The starting design is a 93-residue minibinder that lays two helices against HypC, a bacterial hydrogenase assembly protein. Nothing here is measured in a lab: the structures and the verdict on each substitution are computed predictions.

Target sequence: MCLAIPGKLVAITEELDETFRIGKVSFDGIMKKVNLTMVPEAKAGDYVLVHVGAAIQVVDEAEARETFDLLKKMGELDELTP

Starting design: SSEAERVLERQRRYLGNLSEKERENMRRIRRTLRRRVRRILRKKREGEEEESEEVKKEIEKLRKEFKRYIEGMMEDMKEALRNMLEEYLELLQ

Predicted complex (target, then binder):
């Protein structure tokens, strides 16, 4: 089962219009290209939940940090490594 | 443990609304494609009696952007979006 993993939206790297956006998301320093169509409200500096290469929700920093730390503690971050 | 249960419950909450979010996303994508194609069609009608090189360039740009945009998606989603794009591009033919 693929998980929803929070990361920080560092930059919107491609923005064809308000819908077709791609961003760079940092997962504790590991950078991934992420599809942003499901989160039109997201901007650089926001935290997003990423599932199967797509951001599905914006979350605040506290929730992002707590969720990430739990996943890390449980050893559930393997999908982030190459 | 209670930590494992909290992780699972949180993941269920995050993923439980995903189908509705995906439907909203598809509606947004469809609306955007419709708008982009109508803009190209308007350019074709306003300034030119025949298909111009600029209209051809705009169509090619849309295809390249769309291909790049869907590259990271699951294959069934890619196929649905490709079909949607071709549906709207037929309006330009």
């Amino acid at each position: 089962m693929c998980l929803a993993i929070p990361g920080k939206l560092v930059a919107i790297t491609e923005e064809l219009d308000e819908t077709f956006r791609i961003g760079k998301v940092s997962f504790d320093g590991i950078m991934k290209k992420v599809n942003l169509t499901m989160v039109p409200e997201a901007k650089a500096g926001d935290y997003v939940l990423v599932h199967v290469g797509a951001a599905i929700q914006v979350v605040d920093e506290a929730e992002a940090r707590e969720t990430f730390d739990l996943l890390k503690k449980m050893g559930e971050l393997d999908e982030l490594t190459p | 443990s209670s930590e494992a249960e909290r992780v699972l419950e949180r993941q269920r909450r995050y993923l439980g609304n995903l189908s509705e979010k995906e439907r909203e996303n598809m509606r947004r994508i469809r609306r955007t494609l419709r708008r982009r194609v109508r803009r190209i069609l308007r350019k074709k009608r306003e300034g030119e009696e025949e298909e111009s090189e600029e209209v051809k360039k705009e169509i090619e740009k849309l295809r390249k952007e769309f291909k790049r945009y869907i590259e990271g998606m699951m294959e069934d989603m890619k196929e649905a979006l490709r079909n949607m794009l071709e549906e709207y591009l037929e309006l330009l033919q």

Helix 1 makes most of the contacts. The binder's E3, R10 and R13 form salt bridges with K73, E66 and E63 on a target helix, while its Y14, L15 and L18 rest against strand residues L49, H51 and I56 of HypC. The helix then crosses the target's T37 and M38 loop and reaches target F20, where helix 2 joins in with F66 and Y69.

The first mutant, N25L in binder helix 1, ranks worse than the start, our initial baseline. Asparagine lies against target T37 and M38 and hydrogen bonds to T37. Leucine keeps both neighbours but cannot make that bond, and farther along the helix the binder's L33 loses target F20. The branched side chain may be too bulky here.

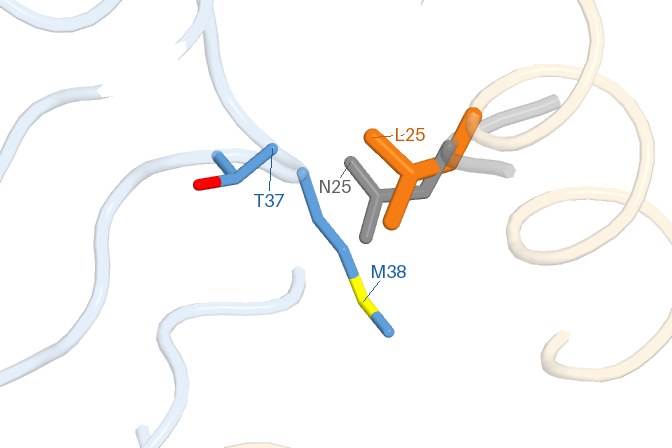
N25L beside target T37 and M38, with the old side chain in gray, the new one in orange and target residues in blue. The close-ups each come from a single predicted structure, whose polar contacts are dashed; a bond that most other predictions lack is treated as absent in the text.

Y69R, in helix 2, also ranks worse. Arginine preserves the tyrosine's contact with target F20 and the backbone hydrogen bond to target N35, but the binder's T32 and L33 come away from F20. A charged group is probably a poor substitute for a ring beside this hydrophobic surface.

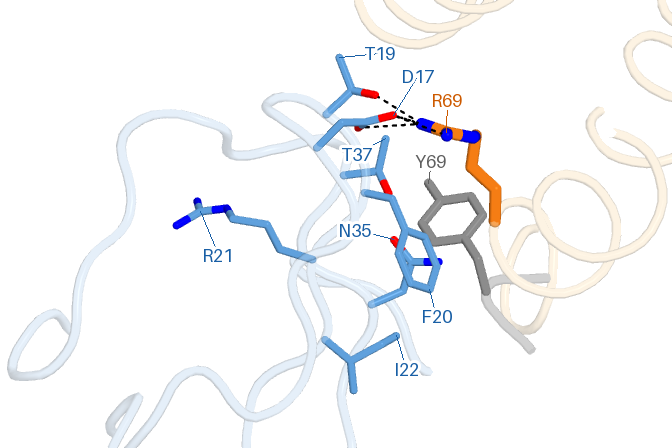
Y69R with nearby target residues, including F20, I22 and N35.

With Y69L, the ranking is about the same, so tyrosine stays. Leucine retains the contacts with target F20 and N35 and also reaches L16, R21 and I22. The wider reach earns nothing, but it suggests that the position needs hydrophobic bulk more than an aromatic ring.

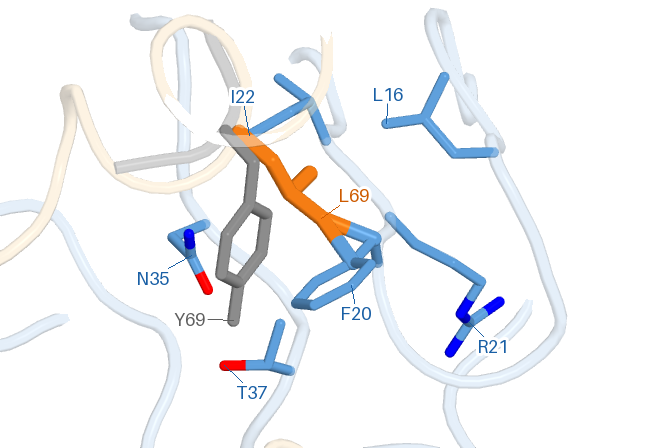
Y69L among target L16, F20, R21, I22, N35 and T37.

F66Y, one turn earlier in helix 2, ranks better and becomes the baseline. Phenylalanine touches only target F20, whereas tyrosine spans F20 and L16. The binder's M74 also gains target M38 and A54, although its T32 and L33 lose F20. The hydroxyl may suit the polar edge of this patch while the ring continues to cover its hydrophobic centre.

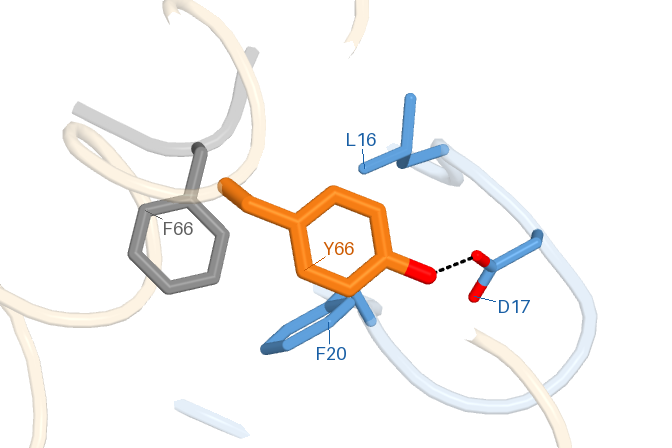
F66Y next to target L16, D17 and F20.

On that background, N25A ranks better and is kept as well. Alanine gives up target T37, hydrogen bond included, but stays against M38, and the binder's I29 now meets T37. The bond is evidently dispensable. Taken with the leucine result, this suggests that a small side chain lets helix 1 settle against the target loop.

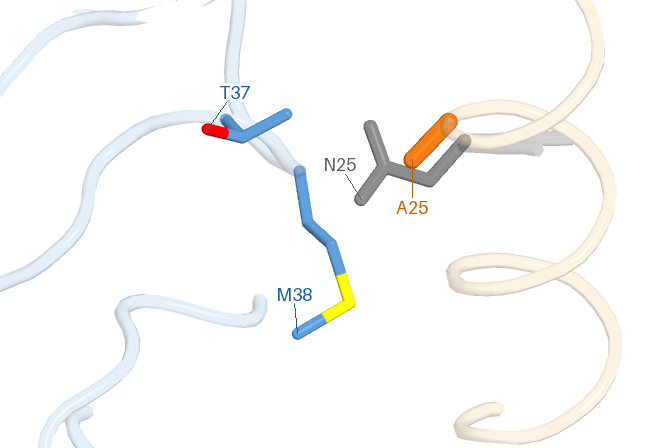
N25A opposite target T37 and M38.

M74T, in the binder loop after helix 2, ranks level with the new baseline and is not adopted. Methionine reaches target M38 and A54, while the shorter threonine only grazes M38. The binder's M77 comes into contact with M38, which may make up the difference.

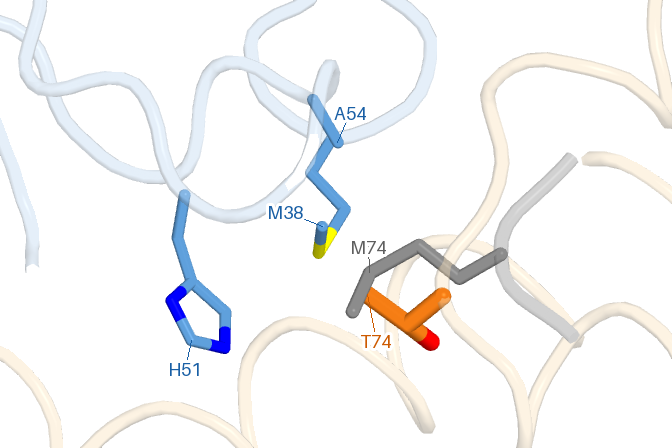
The binder's M74T with target M38, H51 and A54.

G72N, near the end of helix 2, makes no appreciable difference to the ranking. Asparagine keeps glycine's backbone hydrogen bond to target N35, leans on I22 and hydrogen bonds to K33. A bond to a flexible lysine may offer little over bonds to water. Glycine remains.

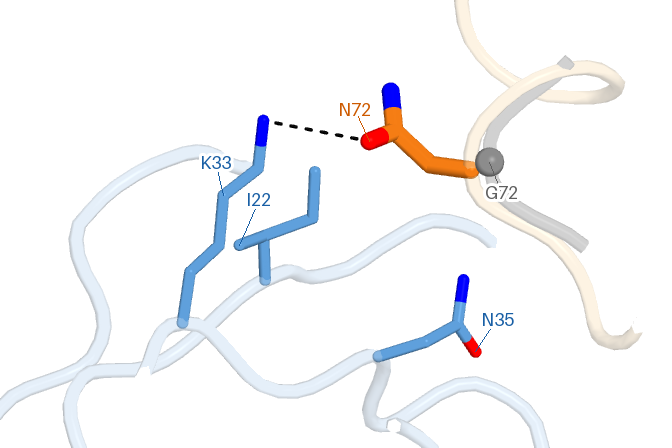
G72N near target I22, K33 and N35.

A25L ranks worse than the baseline. Leucine touches target T37 as well as alanine's partner M38, but the binder's I29 loses its own contact with T37. Leucine has now fallen behind both asparagine and alanine, which strengthens the inference that space at this position is limited.

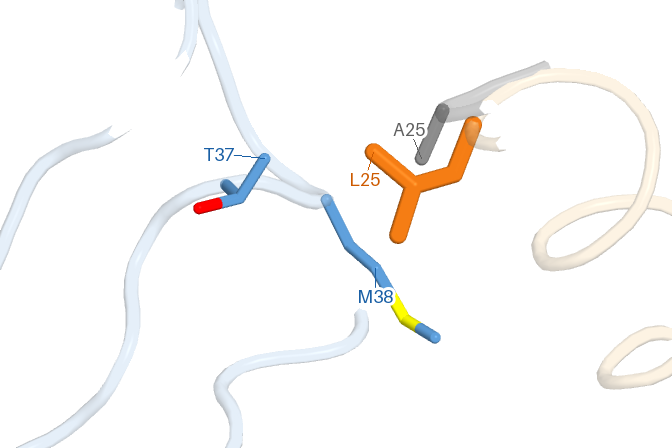
A25L facing target T37 and M38.

The conservative substitution R35K, late in helix 1, leaves the ranking essentially unchanged and is not carried forward. Arginine forms a salt bridge with target E18, whereas lysine finds no lasting partner. That ion pair seems to contribute little, as is common at the edge of an interface.

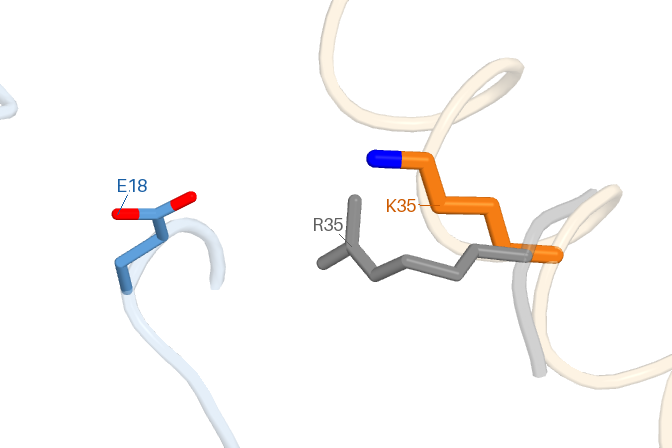
R35K and target E18.

The E22L mutant, in the middle of helix 1, comes out worse. Glutamate only brushes target M38, and leucine makes fuller contact with it. However, the binder's M74 loses M38, its Y69 loses target I22, and its G72 loses the backbone bond to target N35. The new hydrophobic contact appears to come at the expense of helix 2 and the following loop.

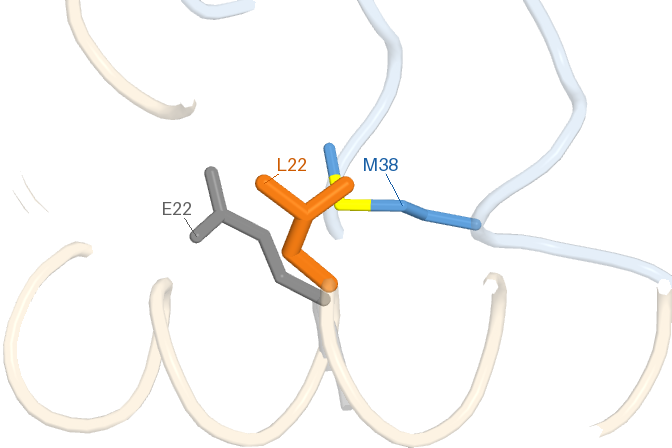
E22L alongside target M38.

Y69D ranks worse too. In the current baseline, tyrosine covers target L16, F20 and I22, and the shorter aspartate no longer reaches I22. With both charges disfavored and leucine tolerated, the likeliest reading is that this position needs an uncharged side chain able to cover nonpolar surface.

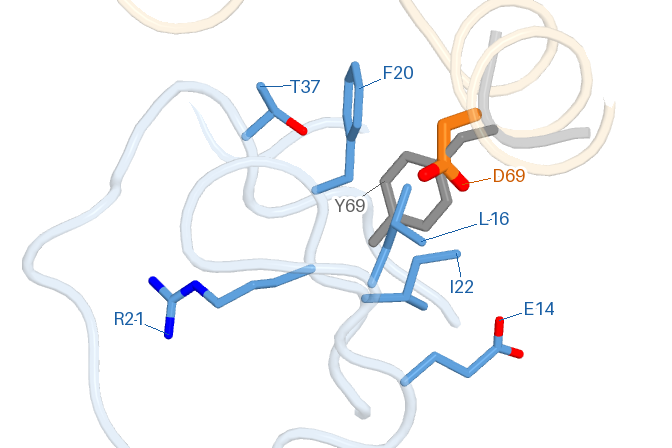
Y69D with surrounding target residues, including L16, F20 and I22.

Near the start of helix 1, R6W ranks on a par with the baseline, and arginine is retained. Where arginine skims target L70, tryptophan lies against both L70 and E66, but the binder's R10 stops resting against E66. The large ring may simply trade one contact for another.

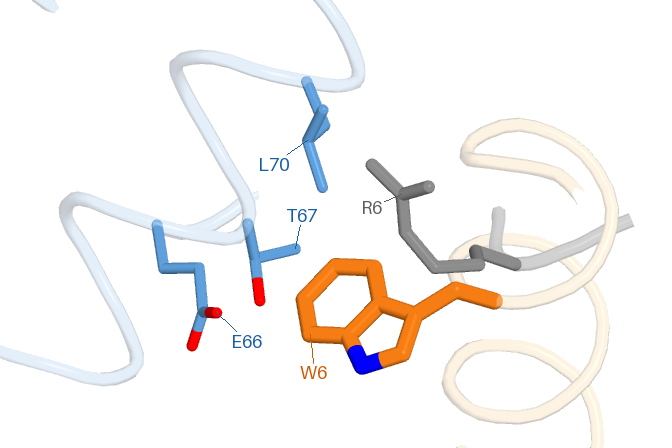
R6W by target E66, T67 and L70.

Back in the binder loop, M74R ranks worse. Methionine's contacts with target M38 and A54 vanish, arginine settles on nothing in their place, and the binder's G72 loses its backbone bond to target N35. Gains along helix 1 do not compensate. Threonine also loses the G72 bond and much of the local contact without penalty, so the trouble may be arginine's charge and length, or the absence of help from the binder's M77.

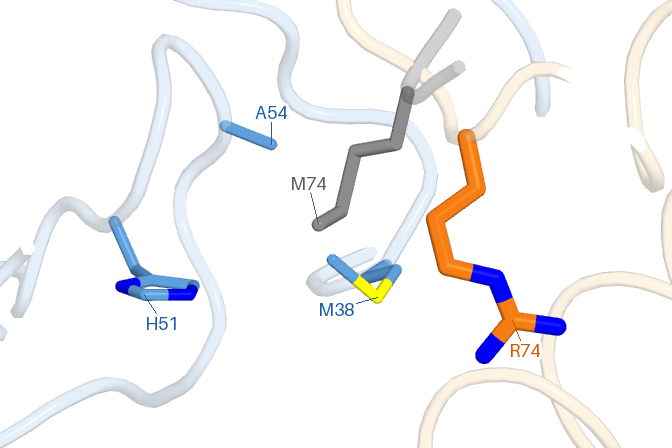
The binder's M74R near target M38, H51 and A54.

Y66A gives a worse ranking. In the baseline, this tyrosine sits on target L16 and F20 and also hydrogen bonds to D17, and alanine reaches none of them. The change extends to the far end of the interface, where the binder's E3 loses its salt bridge to target K73 and approaches the like-charged target E66. The ring probably helps set the position of the whole binder.

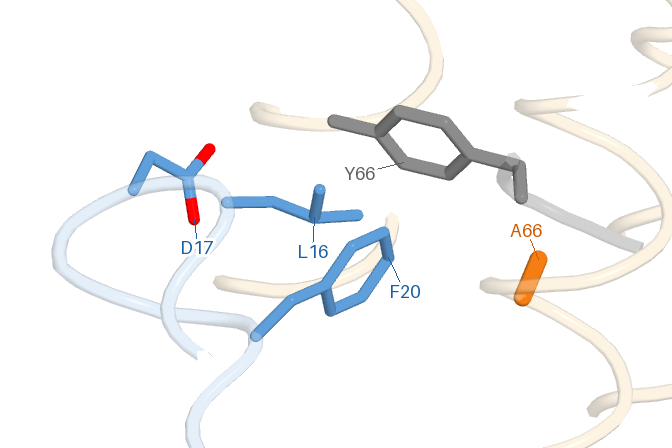
Y66A with target L16, D17 and F20.

L15A, in helix 1, likewise ranks worse. Leucine rests on target H51, which alanine is too short to reach. Its neighbours change too: the binder's Y14 no longer lies against target E63, and its L18 loses target M38. The leucine seems to support this stretch of helix against the target's strands.

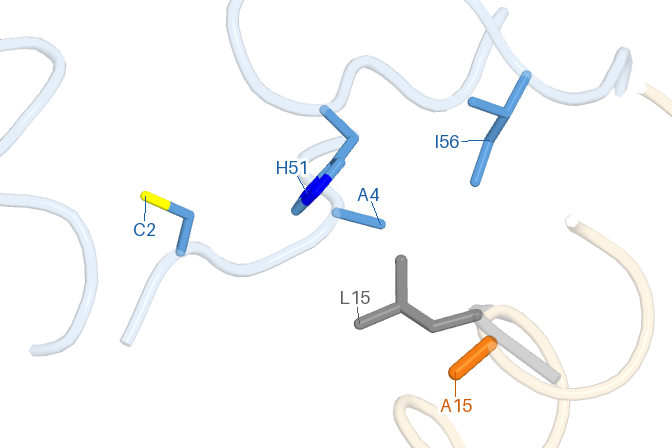
L15A amid target C2, A4, H51 and I56.

K67E, in helix 2, ranks better and is carried forward. Neither lysine nor glutamate makes a persistent contact with HypC, so the contacts do not explain the result. An effect on the binder's own helices or overall charge is possible, but that is conjecture.

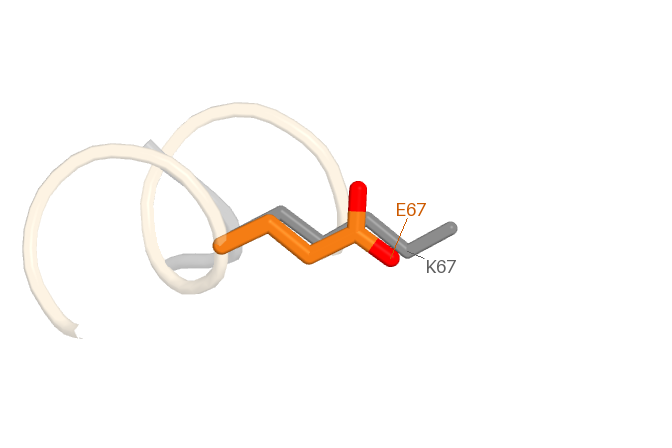
K67E on the binder, with no target residue close enough to be drawn.

The best design overall combines F66Y, N25A and K67E. It ranks far better than the start, and its interface is predicted with confidence.

Final design: SSEAERVLERQRRYLGNLSEKEREAMRRIRRTLRRRVRRILRKKREGEEEESEEVKKEIEKLRKEYERYIEGMMEDMKEALRNMLEEYLELLQ

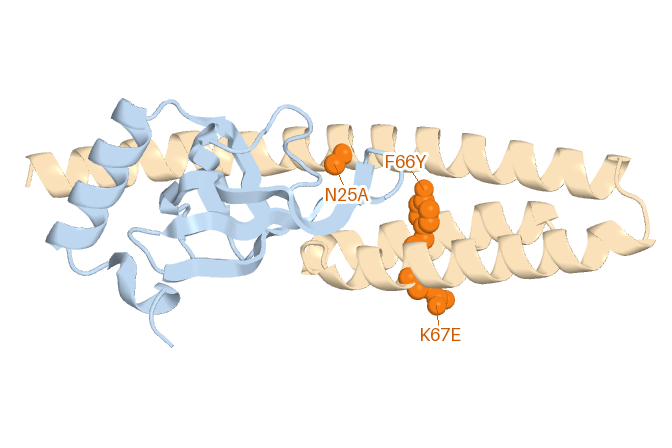
The final complex, with the target in pale blue, the binder in pale orange and the side chains that differ from the start as orange spheres.

The predictions favor a binder that covers HypC's L16, F20 and I22 patch with substantial, uncharged side chains: tyrosine at binder position 66, within reach of target D17, and tyrosine or leucine at 69. Opposite the target's T37 and M38 loop they favor a small alanine at 25, and against target H51 they prefer leucine to alanine at 15. Binder position 74 accepts methionine or threonine, and glutamate is preferred to lysine at 67, away from the interface. The binder's Y14 and the salt bridges from its E3, R10 and R13 engage the target helix in both the starting and final models, although no mutant tests them directly.

The predictions disfavor charge at binder position 69, arginine at 74, leucine at 22 or 25, and trimming 15 or 66 to alanine. Extra contacts at 6 and 72 bring no benefit, so the better prospect is to keep the hydrophobic anchors filled and leave helix 1 room to lie against the target loop.